The surface that this antibody Fv covers on a DUF2577 domain-containing protein from Bacillaceae combines a loop, rich in polar groups but also carrying a phenylalanine, with a patch of isoleucine and tyrosine side chains on strands. A glutamine in another loop and an aspartate in a helix offer further polar partners.

Target sequence: MSRLEGNGASRFIQLMQQHGHNKDIDIIVGTITAAPPDIKLRLPGDNFDLDKDDVIVADKVAQELAEGDAVIVLIANNEQQYYIIDKAVTY

Starting design: VH: QVQLKESGPDLVQPSQTLSLTCTVSGFSVTDLAVHWVRQPPGKGLEWVGTLKSYGATLYNSALKSRLSISRDTSKNQVFLKLSSLETEDTAMYYCTRGGEGESLVNVFGYWGQGTSVTVSS VL: DIQMTQTTSSLSASLGDRVTFSCRASQDIDKYLNWYQQKPDGTVKLLIFYASSLHSGVPSRFSGSGSGTDYSLTIANLEQEDFATYFCQQDSSRQLTFGSGTKLEIK

This is the structural model for those sequences.
């Protein structure tokens, strides 16, 4: 890792450039199309659902999921895994 | 105007890793999906994998263990890496753009000209 | 995986003819069926999406139809530029698959 140079703002920017990218994880809102245990998840733009082999659900939210729920999804692209971490709402 | 152009080596050896680049213009890789499709000589088209606009990837199950698709959003480029090459990976490789709008992500609306890759000892 | 079958590998026709290409899916794909044209030089373009919707810039002599497992592409009044290979593709499942293609040759 290169030594950071300059004033505080410049050093912060350099640090973000060296460590601030994350190519392995993305975040999206998906829709539950079938409740657990045979969970199905629809991502935007797809004509098909991801199933239980593609998804991992946070334990605390698993019993609360119902068809039609919007959910926050973390995407671990290197592992092809989709983590449903909570329901999503917008105000 | 939408354009996609594939680039990379035309001859590689078995067991090596193929690295291809798709350079796009007329849209952002953060707005629309980019797919890789290949065609072995004298054969049909085979979907290789997809990079969605939000960064998620989906891979052909037969290739999944050897395949990595990524992007550089600042250069508007999508990359294909296929490791542990076999002679059966010889093909024309195309990148394509998905459709705009709901339910159209996996409609291959625009195609690059293709780049020929030969895997040979 | 959904298998896409184009049983006819080639068709022969004359300029001005009407031809129909067939594509069958191994299961119901709910009209998520697209058609592509590949010219002899390898260039590929989308013709039809969602079974029957014409892609922008495609001549109206091209049309698509079908539902369930059976789909067709029809070209009316064949022109010289239409002699190419035609592929169907489903986007109804996680594993995207193409048919093997049907080559249209001049009689």
């Amino acid at each position: 890792m290169s030594r950071l140079e300059g004033n505080g703002a410049s050093r912060f920017i350099q640090l973000m450039q060296q460590h601030g990218h994350n190519k392995d994880i993305d975040i999206i809102v998906g829709t539950i199309t079938a409740a657990p245990p045979d969970i199905k998840l629809r991502l935007p733009g797809d004509n098909f659902d991801l199933d239980k082999d593609d998804v991992i659900v946070a334990d605390k939210v698993a019993q609360e999921l119902a068809e039609g729920d919007a959910v926050i999804v973390l995407i671990a692209n290197n592992e092809q895994q989709y983590y449903i971490i909570d329901k999503a709402v917008t105000y | 105007q939408v354009q996609l152009k594939e680039s990379g080596p035309d001859l590689v050896q078995p067991s090596q890793t193929l690295s291809l680049t798709c350079t796009v213009s007329g849209f952002s890789v953060t707005d629309l999906a980019v797919h890789w499709v290949r065609q072995p000589p004298g054969k049909g088209l085979e979907w290789v994998g997809t990079l969605k606009s939000y960064g998620a990837t989906l891979y052909n199950s037969a290739l999944k263990s050897r395949l990595s698709i990524s992007r550089d959003t600042s250069k508007n480029q999508v990359f294909l890496k296929l490791s542990s090459l076999e002679t059966e990976d010889t093909a024309m490789y195309y990148c394509t753009r998905g459709g705009e709008g709901e339910s159209l992500v996996n409609v291959f609306g625009y195609w690059g000209q293709g780049t020929s890759v030969t895997v040979s000892s | 995986d959904i298998q896409m079958t184009q049983t006819t590998s080639s068709l022969s026709a004359s300029l001005g003819d009407r031809v129909t290409f067939s594509c069958r899916a191994s299961q119901d794909i709910d009209k998520y069926l697209n058609w592509y044209q590949q010219k002899p030089d390898g260039t590929v373009k989308l013709l039809i999406f969602y079974a029957s919707s014409l892609h922008s810039g495609v001549p109206s002599r091209f049309s698509g139809s079908g539902s369930g497992t059976d789909y067709s592409l029809t070209i009316a009044n064949l022109e010289q530029e239409d002699f190419a290979t035609y592929f169907c593709q489903q986007d109804s499942s996680r594993q995207l698959t193409f048919g093997s293609g049907t080559k249209l040759e001049i009689k």

All structures and outcomes here are computed predictions, and none has been tested by experiment. Binder residues are marked heavy or light, and numbering runs sequentially along each chain instead of following an antibody scheme. Each design is made from, and compared with, the current lead, which at first is the starting design.

## Design 1

Heavy Y59F is combined with light S92T/R94A. Heavy Y59 rests against target Q80, light S92 grazes target N47 and F48, and light R94 lies against F48 while forming a salt bridge with target D54. Predicted binding is reduced. The model cannot place the variant reliably, so its contacts are unknown, but alanine can neither pair with D54 nor cover F48 as arginine does, which is a plausible cost.

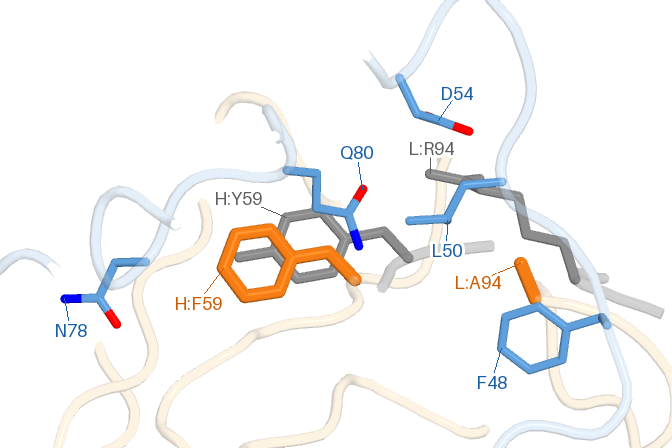
Light R94A and heavy Y59F are shown near target F48, D54 and Q80, with old side chains gray, new ones orange and target residues blue. Each close-up shows one of several predicted models, with close polar atoms joined by dashes; the text goes by what most predictions agree on, which may be fewer bonds.

## Design 2

In heavy A56S/T57A/S103K, the original A56 sits against target I75 and Y82, T57 hydrogen-bonds to target Q80 and Y82, and S103 bonds to target N47. The calculation disfavors this design and yields no dependable pose. Polarity beside a hydrophobic patch, or loss of the threonine and serine hydroxyls, could be responsible.

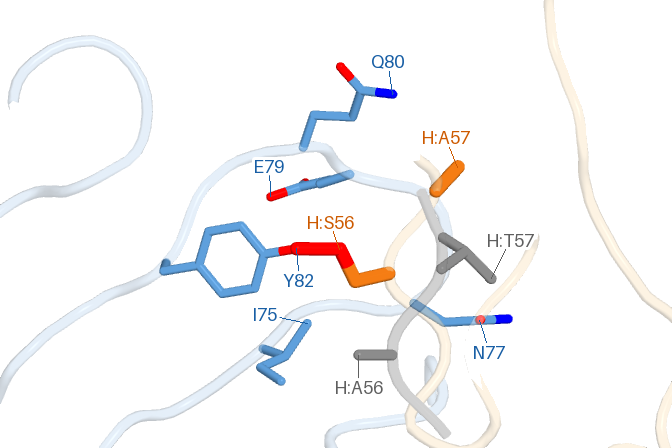
Heavy A56S/T57A is shown with target I75, Q80 and Y82.

## Design 3

Heavy Y54W enlarges a CDR-H2 ring nestled against target I28, L43 and I75, while light S92R/S93E puts charges on CDR-L3 positions that skim target F48. Predicted affinity is lower. With the new geometry uncertain, a poorly fitting indole cannot be distinguished from unwelcome charge near the phenylalanine.

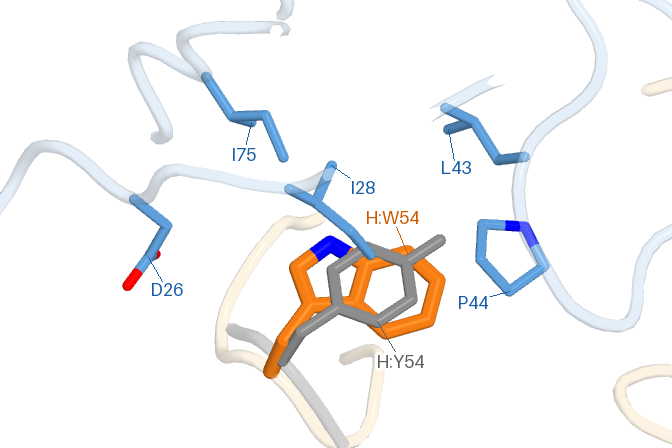
Heavy Y54W is shown among target I28, L43 and I75.

## Design 4

Heavy Y54Q/T57D replaces the same ring, along with the threonine bonded to target Q80 and Y82. Predicted binding is essentially unchanged, and the lead stays. The pose shifts: heavy Q54 only brushes target D26 and I28, and heavy A56 leaves target I75. Heavy D57 forms a salt bridge with target K23 and backbone hydrogen bonds with target N77 and Q80. These polar contacts may offset the lost hydrophobic burial.

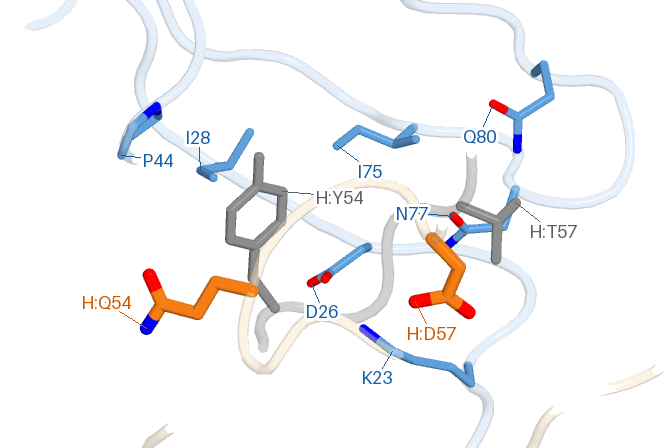
Heavy Y54Q/T57D is shown with target K23, D26, I28, N77 and Q80.

## Design 5

Heavy K52R/Y54W/G55L alters the lysine paired with target D46, the tyrosine on the hydrophobic patch, and a glycine just reaching target D26 and N77. The modelled interaction gets much weaker. No trustworthy pose emerges, though three larger side chains so close together may crowd CDR-H2, and leucine restricts a backbone that glycine leaves flexible.

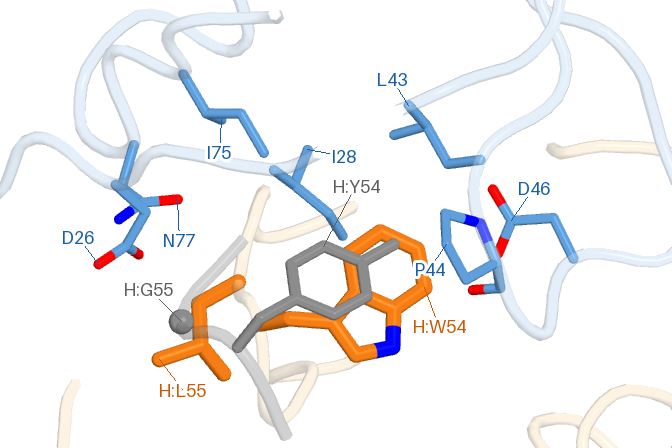
Heavy Y54W/G55L is shown near target D26, I28, D46 and N77.

## Design 6

Heavy A56Y/L104R accompanies light R94A. Heavy A56 meets target I75 and Y82, heavy L104 grazes target G45, and light R94 engages target F48 and D54. This design is expected to be a weaker binder. Its contacts are unresolved; tyrosine may be too large for the alanine's place, and the D54 salt bridge is again impossible.

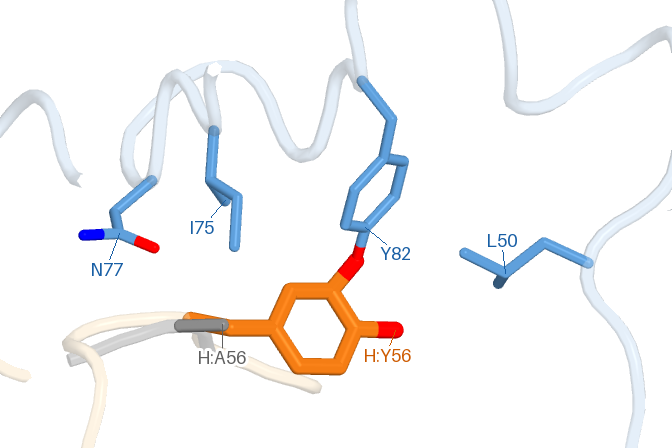
Heavy A56Y is shown beside target I75 and Y82.

## Design 7

Heavy E102H and light Y32L/D91Y all face the polar loop. Heavy E102 lightly touches target G45, while light Y32 leans on target N47 and light D91 hydrogen-bonds to it. Predicted affinity is far lower. The complex is not modelled with confidence, but a disrupted seat for N47 is a reasonable inference, since both of these neighbors change shape and chemistry.

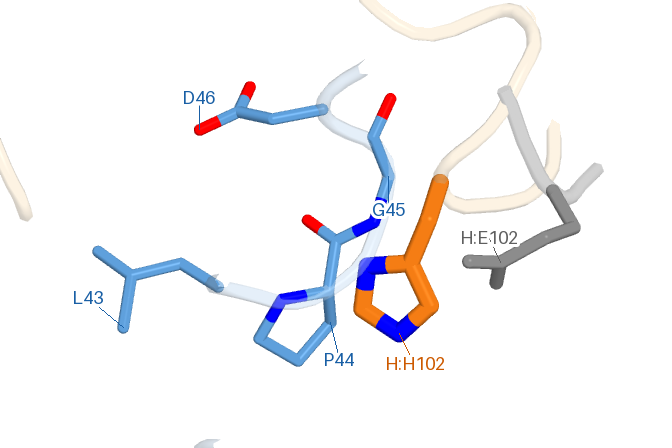
Heavy E102H is laid onto the lead's pose near target P44, G45 and D46.

## Design 8

Light D91F/R94I substitutes hydrophobic residues for the aspartate bonded to target N47 and the arginine spanning target F48 and D54. The pair is disfavored by the calculation. No reliable contacts can be read, but neither new side chain can hydrogen-bond, suggesting that CDR-L3 needs polarity at one or both positions.

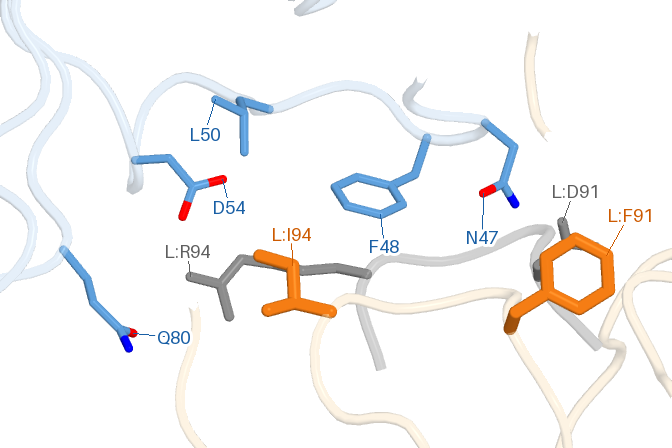
Light D91F/R94I is shown with target N47, F48 and D54.

## Design 9

Heavy A33F/N106H changes a CDR-H1 alanine with no persistent target contact and a CDR-H3 asparagine hydrogen-bonded to target D46. Predicted binding is improved, and this becomes the current lead. Heavy H106 keeps the D46 bond and adds contact with target F48, while heavy F33 brushes target P44 and D46. Elsewhere, heavy Y54 gains a hydrogen bond to the P44 backbone, and heavy S103 loses its backbone bond to target N47. The rings may fill space around the loop, though neither can be credited alone.

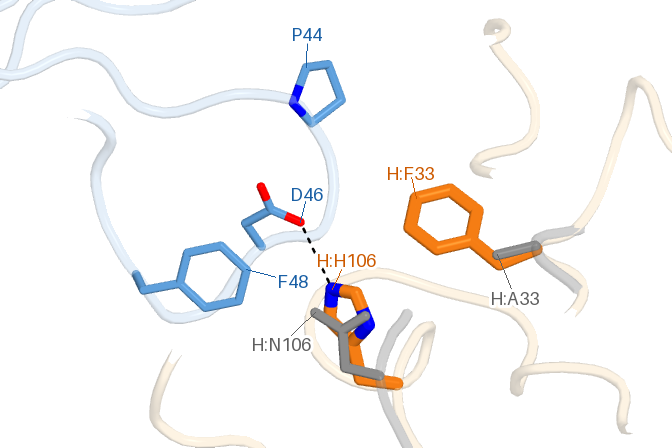
Heavy A33F/N106H is shown with target P44, D46 and F48.

## Design 10

Heavy Y54N is paired with light Y32F. The heavy tyrosine now covers target I28, L43, P44 and I75 and bonds to the P44 backbone; the light one rests on target N47. The modelled interaction becomes much weaker, with no settled pose. Asparagine probably lacks the reach to replace heavy Y54, and the possible compensation seen in design 4 is absent, although the lost light-chain hydroxyl may also matter.

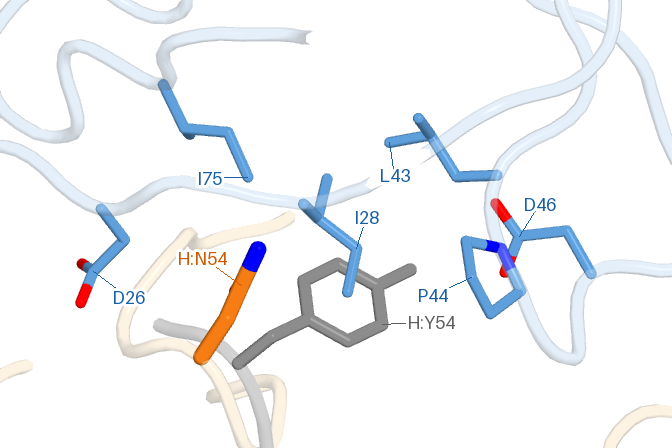
Heavy Y54N is laid onto the lead's pose among target I28, L43, P44 and I75.

## Design 11

Heavy E102T joins light I29V/S93G. Heavy E102 skims target G45, light S93 skims target F48, and light I29 has no lasting contact. Predicted affinity is about the same, so the mutations are not kept. Light G93 still grazes F48, heavy T102 and light V29 make no stable contact, and heavy H106 no longer lies against F48. The lost contacts appear to contribute little here.

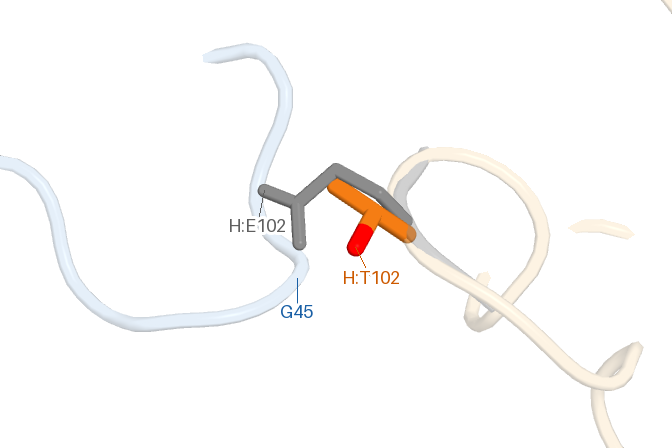
Heavy E102T is shown with target G45.

## Design 12

Heavy T57A/S103R removes hydroxyls from residues bonded to target Q80 and N47, respectively, and light S53N changes a CDR-L2 position without regular contact. The calculation strongly disfavors the combination. Its pose is uncertain, but it echoes design 2: alanine at heavy 57 with a long cation at heavy 103 seems poorly tolerated, and their effects remain unseparated.

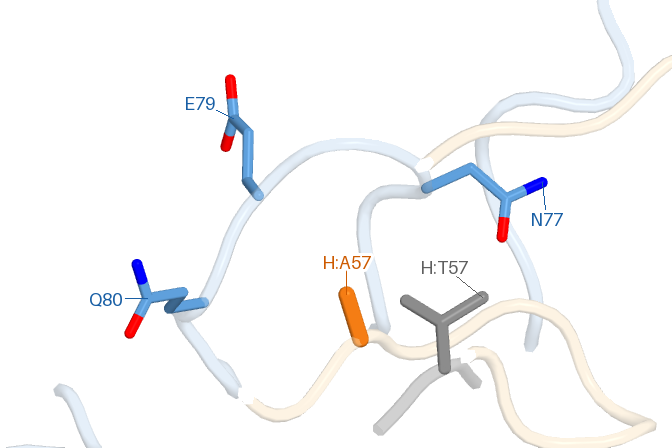
Heavy T57A is shown near target N77, E79 and Q80.

## Design 13

Heavy Y54G/L58W comes with light S92A. Heavy Y54 covers the hydrophobic patch, heavy L58 lies against target F48, and light S92 grazes target N47 and F48. Predicted binding is greatly reduced. The model finds no convincing placement; glycine would leave the patch uncovered, and tryptophan may crowd F48.

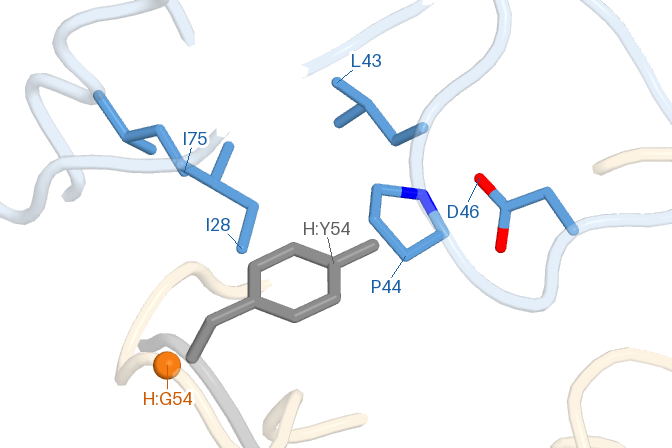
Heavy Y54G is laid onto the lead's pose with target I28, L43, P44 and I75.

## Design 14

Heavy L32Q/G99L changes CDR-H1 and CDR-H3 residues with no consistent target contact, and light S92L changes the serine at the edge of target N47 and F48. The design is expected to be a stronger binder and becomes the current lead. Light L92 makes the same glancing contacts, and neither new heavy residue engages the target. Heavy H106 loses its F48 contact, and light D91 retains only its backbone bond to N47. The contacts do not explain the gain.

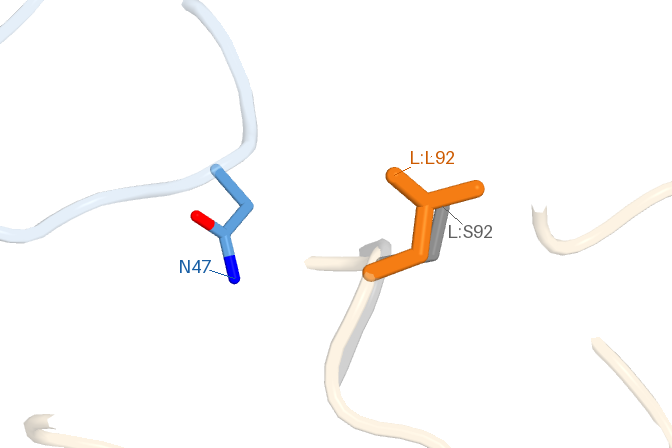
Light S92L is shown beside target N47.

## Design 15

Heavy Y59H/V105R is combined with light D91N. In the lead, heavy Y59 only brushes target Q80, heavy V105 rests on target G45, and light D91 makes a backbone hydrogen bond with target N47. Predicted affinity is higher, and the mutations are kept. Each new residue preserves its predecessor's contact. In addition, heavy F33 settles against G45, heavy E102 meets target P44, and heavy S103 regains its backbone bond to N47. A closer fit around the loop is the likely benefit, with no single mutation isolated as its cause.

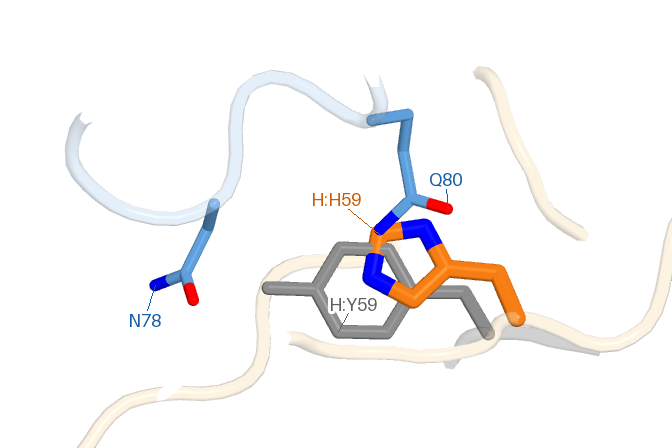
Heavy Y59H is shown with target N78 and Q80.

## The resulting interface

Design 15 is the best overall, with predicted binding far improved over the start. It carries heavy L32Q/A33F/Y59H/G99L/V105R/N106H and light D91N/S92L.

Final sequence: VH: QVQLKESGPDLVQPSQTLSLTCTVSGFSVTDQFVHWVRQPPGKGLEWVGTLKSYGATLHNSALKSRLSISRDTSKNQVFLKLSSLETEDTAMYYCTRGLEGESLRHVFGYWGQGTSVTVSS VL: DIQMTQTTSSLSASLGDRVTFSCRASQDIDKYLNWYQQKPDGTVKLLIFYASSLHSGVPSRFSGSGSGTDYSLTIANLEQEDFATYFCQQNLSRQLTFGSGTKLEIK

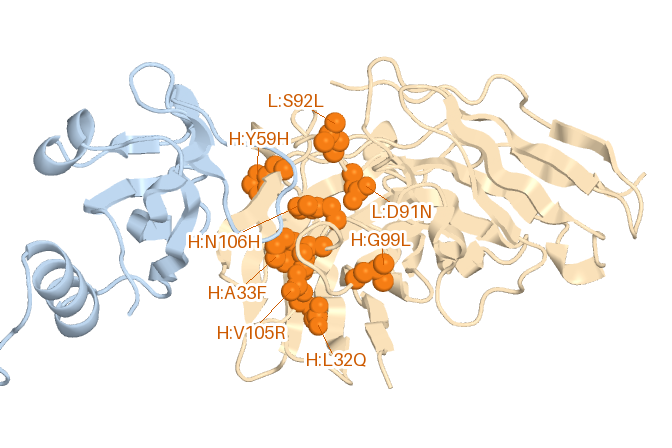
The whole final complex is shown with the target pale blue, the binder pale orange and side chains that differ from the start as orange spheres.

The predictions favor a binder that closely surrounds the target loop from P44 to F48. Target D46 takes a cation and a hydrogen-bond partner, heavy K52 and H106. Target N47 sits among a small polar residue at heavy 103, tyrosine at light 32, and aspartate or asparagine at light 91. Heavy F33, E102 and R105 line target P44 and G45, while heavy L58 and light R94 cover target F48, the arginine also pairing with target D54. Toward the strands, the favored arrangement is tyrosine at heavy 54 for hydrophobic cover and a hydrogen bond, compact alanine at heavy 56, and threonine at heavy 57 for target Q80.

The calculation disfavors designs with aromatics at light 91, nonpolar replacements for light R94, added bulk in CDR-H2, or heavy T57A together with a long cation at heavy 103. Replacing heavy Y54 is tolerated only as glutamine alongside heavy T57D, in a shifted pose. Because every design changes several residues, these preferences are firmer for the combinations than for any single mutation.